The target is archaeal large ribosomal subunit protein uL23.

Target sequence: MSSESQVLLYPIHTEKAINYIEKYNTLIFAVSRTATKQQIREEFERKFGAKVEKVRTLITMRGEKRALIKLSPESSAEEIATRLGLL

Starting minibinder sequence: GAAQRAAVQRLLEALADLRVNGPDDDGDEPGALSDEERREARAIVAQFSEEYVREAYERMDDVERMFLLRAMQ

Predicted complex (target, then binder):
């Protein structure tokens, strides 16, 4: 286990998040509050071997940071989600 | 009825599409919206009655609600 500098924390496993996988080729992760979009892209690409098209970050009303990670068409969010046990 | 549910669903889907495919924001501040993104969100909301927007809001999760609240500020 890494130190407290972890960027990607865990995948979001809700039915809405699964719809993003299927409809938008997009995964949703909880991420470190201090993580930048570039750090999220680099960590995701390194960990999953996928090409990221776009990262958007949002804060929940409870203050948790989440990232919407849209993959390039040559990468499959559904395949990654299957490996993660989300599907 | 069915017309109301369909309209609320269309609103929810339009906002979801904007969150994923809309213009990039300008920085790393979480939840920040560009002026263009804010304007687009407001244009989408303006197509629906206040009652339908309120019903859609009640169906939203925390991320969706924060996006909308930031857009309407």
């Amino acid at each position: 286990m890494s130190s407290e500098s972890q960027v990607l924390l865990y995948p979001i496993h809700t039915e809405k998040a699964i719809n993003y996988i299927e409809k938008y080729n997009t995964l949703i992760f909880a991420v470190s509050r201090t993580a930048t979009k570039q750090q999220i892209r680099e960590e995701f690409e390194r960990k999953f071997g996928a090409k990221v098209e776009k990262v958007r970050t949002l804060i929940t009303m409870r203050g948790e940071k989440r990232a919407l990670i849209k993959l390039s068409p040559e990468s499959s969010a559904e395949e990654i989600a299957t490996r993660l046990g989300l599907l | 009825g069915a017309a109301q549910r369909a309209a609320v669903q269309r609103l929810l889907e339009a906002l979801a599409d904007l969150r994923v495919n809309g213009p990039d924001d300008d920085g790393d501040e979480p939840g920040a919206l560009s002026d263009e993104e804010r304007r687009e969100a407001r244009a989408i909301v303006a197509q629906f009655s206040e009652e339908y927007v309120r019903e859609a809001y009640e169906r939203m999760d925390d991320v969706e609600r924060m996006f909308l609240l930031r857009a309407m500020q």

Nothing here comes from measurement; all structures and effects on binding are predicted.

## Design 1: position 12

Relative to the starting binder, a design with threonine in place of Leu12 is predicted to bind about the same. Neither can be placed reliably on the target, so contacts cannot explain this helix 1 substitution. The starting binder remains the running best.

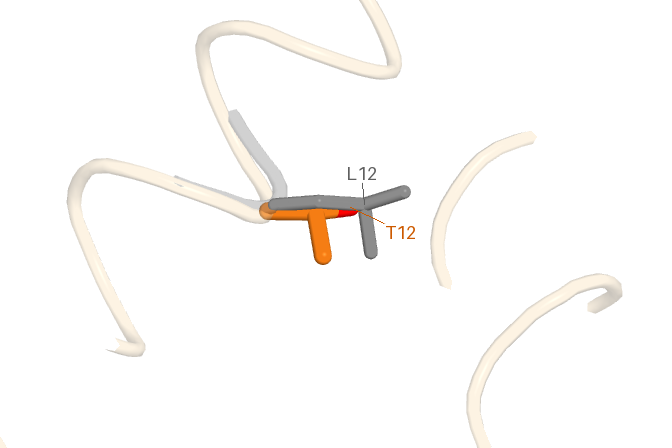
Threonine in place of Leu12, with no target residue near enough to draw; close-ups show old side chains gray, new ones orange and target residues blue. These views use one predicted model apiece and draw its polar contacts as dashes; the text follows the consensus of the predictions, so the two can differ.

## Design 2: positions 57 and 63

Tryptophan in place of Tyr57, together with leucine in place of Val63, is predicted to benefit binding. The binder now takes a defined position, with Leu63 in helix 4 resting against the target's Leu58 and Arg66. Trp57 in helix 3 makes no consistent target contact, though neither substitution can be credited alone. Both carry forward.

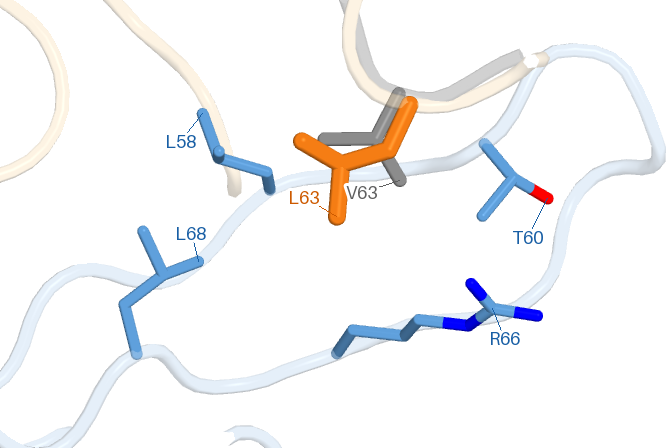
Leucine in place of Val63, beside target Leu58, Thr60, Arg66 and Leu68.

## Design 3: position 63

With alanine in place of Leu63, affinity is expected to decrease. Leucine lies against target Leu58 and Arg66, whereas alanine only grazes Leu58 and Thr60. Binder Arg65 also loses contact with target Met61. A methyl group seems too small to cover this patch, and leucine stays.

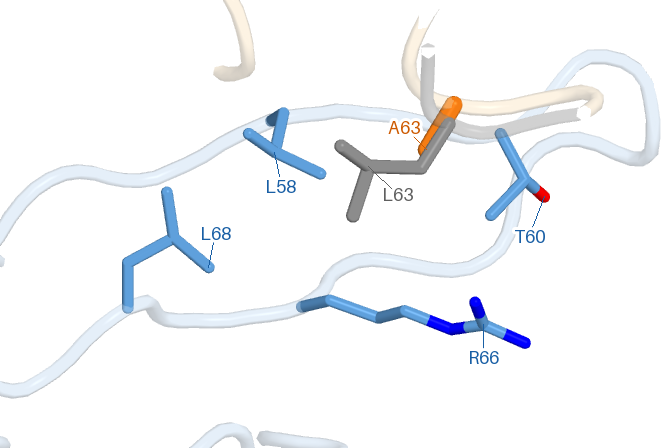
Alanine in place of Leu63, beside target Leu58, Thr60, Arg66 and Leu68.

## Design 4: positions 13 and 66

The binder takes aspartate in place of Glu13 and alanine in place of Met66, and predicted binding improves. In helix 1, the shorter acid keeps the salt bridge to target Lys23. In helix 4, alanine gives up target Ile59 but retains Thr60 and Met61, while binder Leu69 gains contact with Met61. Less bulk may let this helix settle better, although the two effects are not separated. Both substitutions are kept.

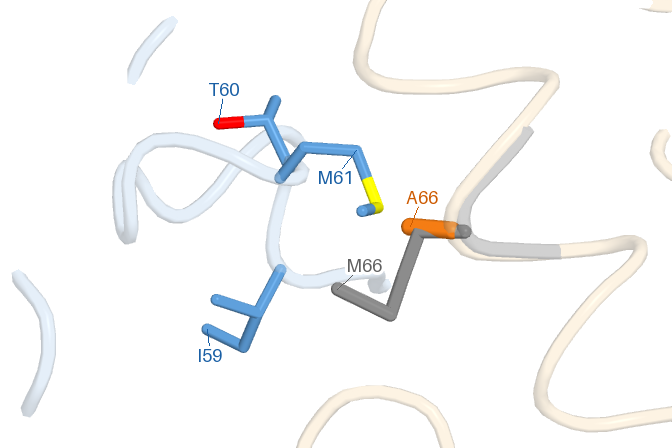
Alanine in place of Met66, beside target Ile59, Thr60 and Met61.

## Design 5: position 19

Leucine in place of Arg19 gives what is expected to be a better binder. This helix 1 position trades a hydrogen bond to target Tyr20 for packing against Tyr20 and Leu68, keeping its backbone hydrogen bond to Arg56. Binder Ala16, Pro30 and Leu63 gain contacts with target Tyr20, Leu58 and Ile28, respectively. This largely nonpolar surface appears to suit leucine better than a charged side chain. The design becomes the running best.

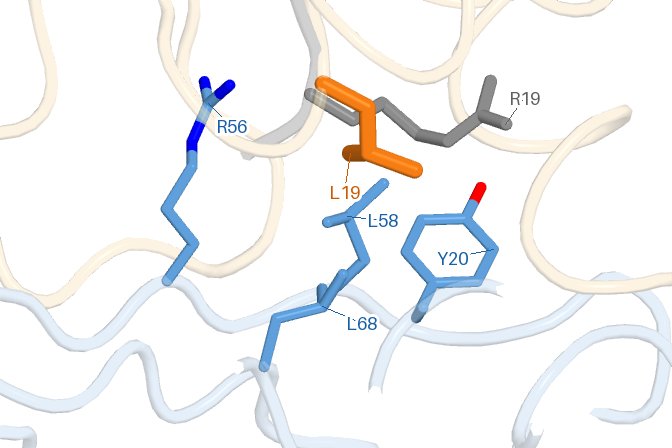
Leucine in place of Arg19, beside target Tyr20, Arg56, Leu58 and Leu68.

## Design 6: positions 19 and 61

Isoleucine in place of Leu19, with glutamate in place of Asp61, makes predicted binding far weaker. Isoleucine, which branches nearer the backbone, keeps target Arg56 and Leu68 but loses Tyr20. Loop residue 61, previously just brushing target Lys16, now leans on it, hydrogen-bonds to Thr14 and forms a salt bridge with Arg66. However, binder Arg59 loses its backbone hydrogen bond to target Lys16, and binder Asp62 and Ala66 leave target Met61. The losses may outweigh the gains, and neither substitution is kept.

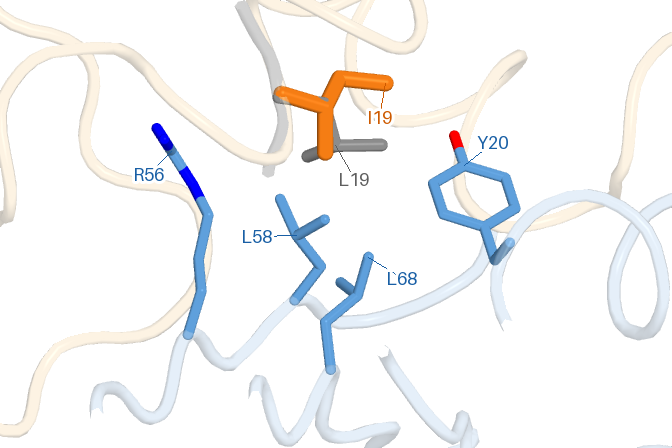
Isoleucine in place of Leu19, beside target Tyr20, Arg56, Leu58 and Leu68.

## Design 7: positions 62 and 69

Relative to the running best, a design with asparagine in place of Asp62 and glycine in place of Leu69 is predicted to bind worse. Neutral asparagine loses the salt bridge to target Arg62 and the packing against Met61. Glycine has no side chain to reach Met61 and may also loosen helix 4, where both substitutions sit. Either could be responsible, and both are dropped.

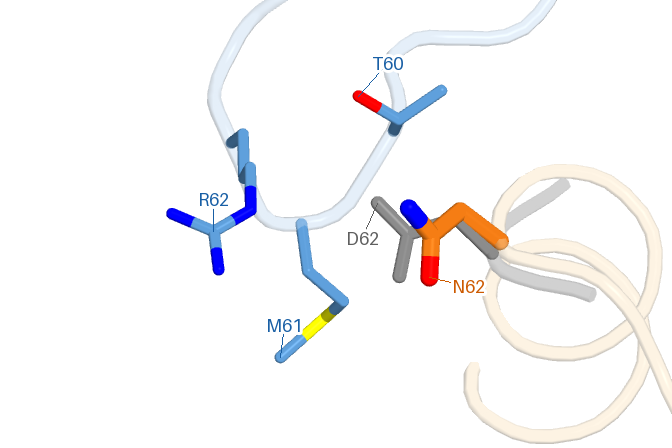
Asparagine in place of Asp62, beside target Thr60, Met61 and Arg62.

## Design 8: positions 28 and 66

Serine in place of Asp28, combined with arginine in place of Ala66, is predicted to be highly detrimental. Loop residue 28 no longer touches target Thr36 or hydrogen-bonds to the Lys37 backbone. The arginine bonds to the backbone of target Ile59, but binder Asp17 and Leu19 lose target Tyr24 and Tyr20, respectively. The disturbance seems to spread across the interface, and the pair is discarded.

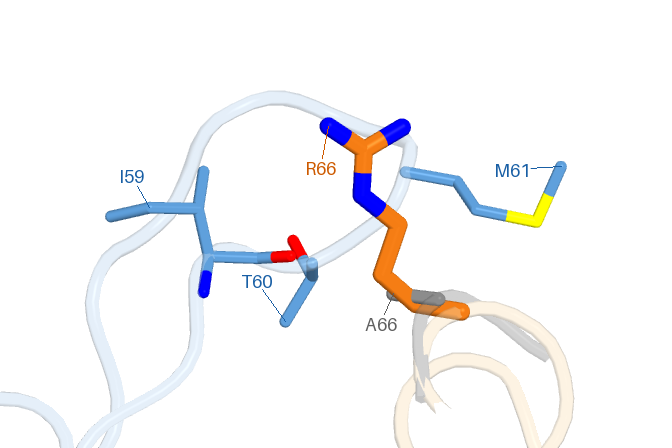
Arginine in place of Ala66, beside target Ile59, Thr60 and Met61.

## Design 9: position 61

With leucine in place of Asp61, affinity is expected to fall sharply. The aspartate only skims target Lys16, yet the substituted binder has no reliable placement on the target. The contacts do not explain so large an effect. The running best is unchanged.

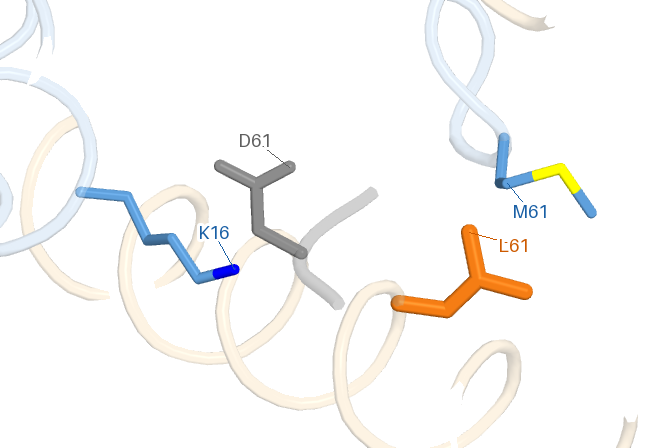
Leucine in place of Asp61, overlaid on the earlier design's pose beside target Lys16 and Met61.

## Design 10: positions 16 and 25

The binder receives phenylalanine in place of Ala16 and glutamate in place of Asp25, and predicted binding suffers. Alanine in helix 1 fits against target Tyr20 and Tyr24, while phenylalanine makes only glancing contact, suggesting too little room for a ring. In the loop, glutamate keeps the backbone hydrogen bond to target Lys37 but loses the salt bridge. Neither carries forward.

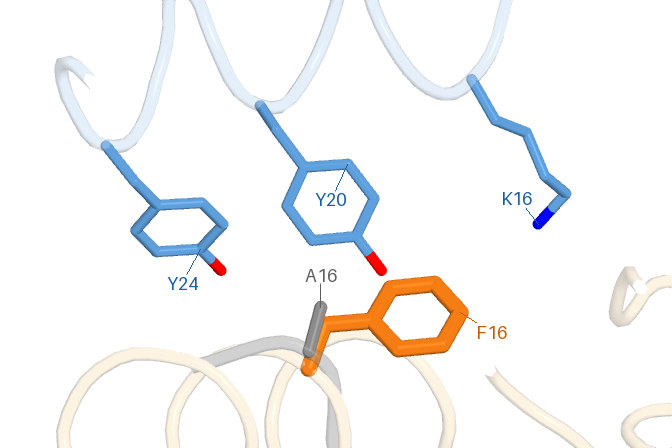
Phenylalanine in place of Ala16, beside target Lys16, Tyr20 and Tyr24.

## Design 11: position 20

Isoleucine in place of Val20 is predicted to yield a worse binder. This helix 1 residue keeps target Tyr20 and Tyr24 and adds Leu68, but binder Ala16, Leu19 and Leu63 lose target Tyr24, Tyr20 and Ile28, respectively. The extra carbon may push its neighbours out of position, and valine stays.

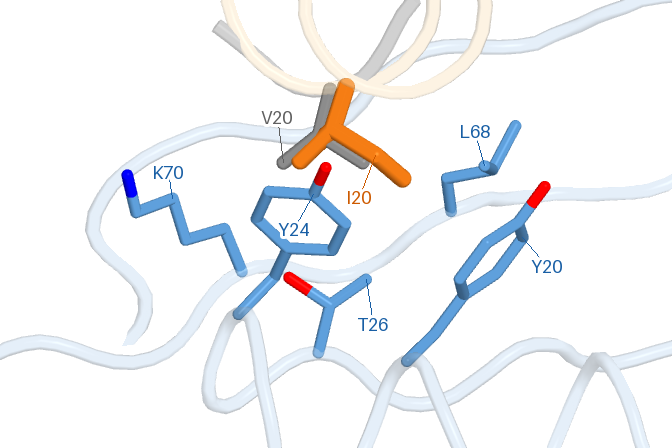
Isoleucine in place of Val20, beside target Tyr20, Tyr24, Thr26, Leu68 and Lys70.

## Design 12: positions 13 and 20

Glutamate in place of Asp13, with isoleucine in place of Val20, makes modelled binding weaker. The salt bridge from position 13 to target Lys23 disappears. Isoleucine reaches target Thr26 and gains a backbone hydrogen bond to Lys54, but binder Ala16 and Leu19 again lose tyrosine contacts. Since isoleucine is unfavorable alone, glutamate's share is uncertain. Both are dropped.

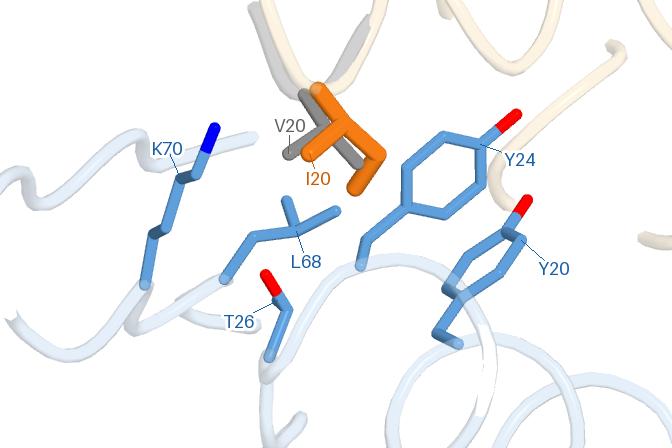
Isoleucine in place of Val20, with target Tyr20, Tyr24, Thr26, Leu68 and Lys70.

## Design 13: positions 59 and 63

Relative to the running best, a design with glutamine in place of Arg59 and valine in place of Leu63 is predicted to bind better. Position 59 in helix 3 loses its backbone hydrogen bond to target Lys16. Valine keeps target Ile28 and exchanges Leu58, Thr60 and Leu68 for Arg66. Elsewhere, binder Val20, Trp57 and Asp61 gain packing with target Lys70, Met61 and Lys16, respectively, so the benefit may come from a shift in overall fit. Both substitutions carry forward, returning position 63 to its starting residue.

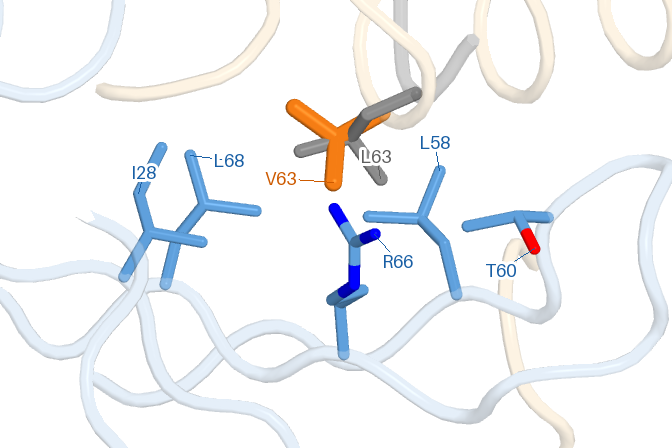
Valine in place of Leu63, beside target Ile28, Leu58, Thr60, Arg66 and Leu68.

## Design 14: position 34

Threonine in place of Ser34 is predicted to be about neutral for binding. Neither residue makes lasting contact with the target from this loop position, which likely explains the indifference. Serine stays.

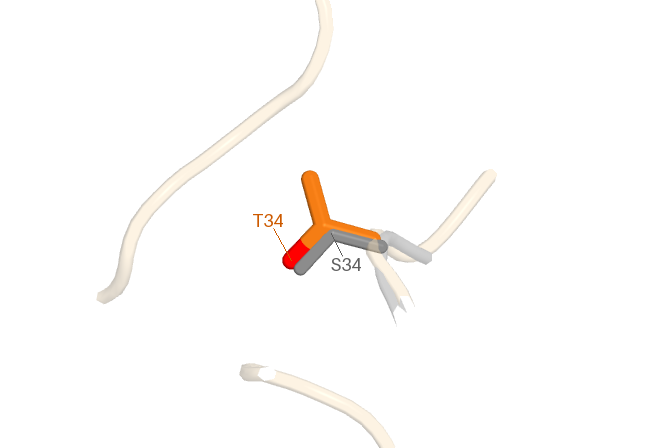
Threonine in place of Ser34, with no target residue near enough to draw.

## Design 15: position 18

With tyrosine in place of Leu18, affinity is expected to drop steeply. Both residues only brush target Arg56, but the neighbours in helix 1 suffer: Asp17 loses its backbone hydrogen bond to target Tyr24, and Leu19 loses target Tyr20 and Leu68. The larger ring may disturb how the helix sits. Leucine is retained.

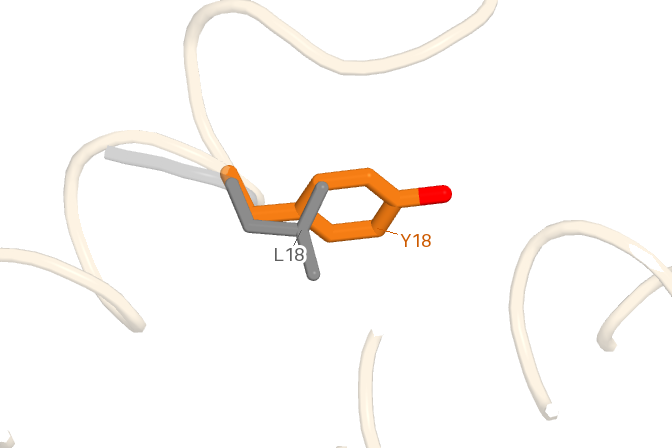
Tyrosine in place of Leu18, with no target residue near enough to draw.

## Design 16: position 61

The running best takes leucine in place of Asp61, and predicted binding is enhanced. Aspartate contacts only target Lys16, whereas leucine spans Lys16, Ala17 and Tyr20, and binder Val63 gains target Leu68. The added nonpolar contact seems to outweigh several costs, including binder Leu19 leaving target Tyr20 and binder Asp62 approaching the like charge of target Glu64. The substitution is kept.

The same substitution fares very poorly in design 9, which differs only in having Arg59 and Leu63. One or both of these neighbours apparently determine whether leucine can be accommodated.

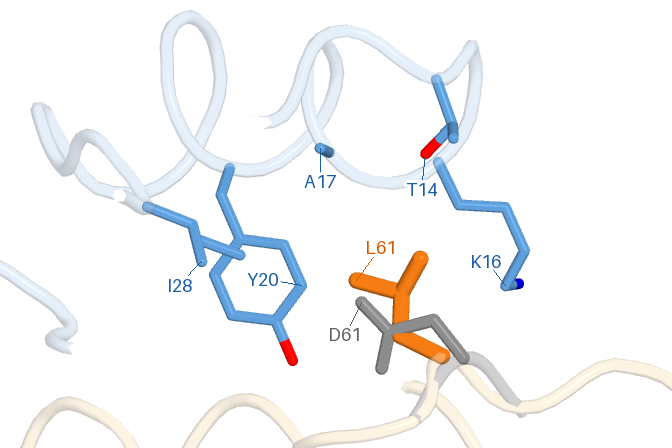
Leucine in place of Asp61, beside target Thr14, Lys16, Ala17, Tyr20 and Ile28.

## The overall best

Design 16 is the overall best, with a confidently modelled interface and far better predicted binding than the start. It carries the new residues Asp13, Leu19, Trp57, Gln59, Leu61 and Ala66.

Final sequence: GAAQRAAVQRLLDALADLLVNGPDDDGDEPGALSDEERREARAIVAQFSEEYVREAWEQMLDVERAFLLRAMQ

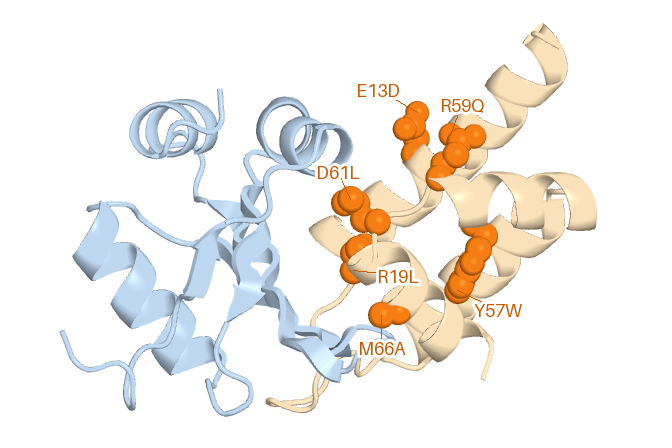
The final complex, with the target pale blue, the binder pale orange and side chains that differ from the start as orange spheres.

## What the target wants

The predictions favor closely sized nonpolar side chains over the target's Tyr20, Tyr24, Ile28, Leu58 and Leu68. On the binder, that means a small Ala16, Leu19, Val20, and valine or leucine at 63. Leu61 extends this patch when accompanied by Gln59 and Val63. Binder Ala66 sits against target Leu58, while binder Trp57 and Leu69 cover target Met61.

Around this core, the predictions favor acids facing the target's basic residues. Binder Asp13, Asp24, Asp25, Glu37 and Asp62 pair with target Lys23, Lys54, Lys37, Arg56 and Arg66, respectively, and binder Asp28 bonds to the target's Lys37 backbone.

They disfavor tyrosine at binder position 18, arginine at 19, isoleucine at 20 and alanine at 63. Bulk at 16 or 66, isoleucine at 19, glycine at 69 and removal of the acids at 28 or 62 also look risky, although that evidence comes only from paired substitutions.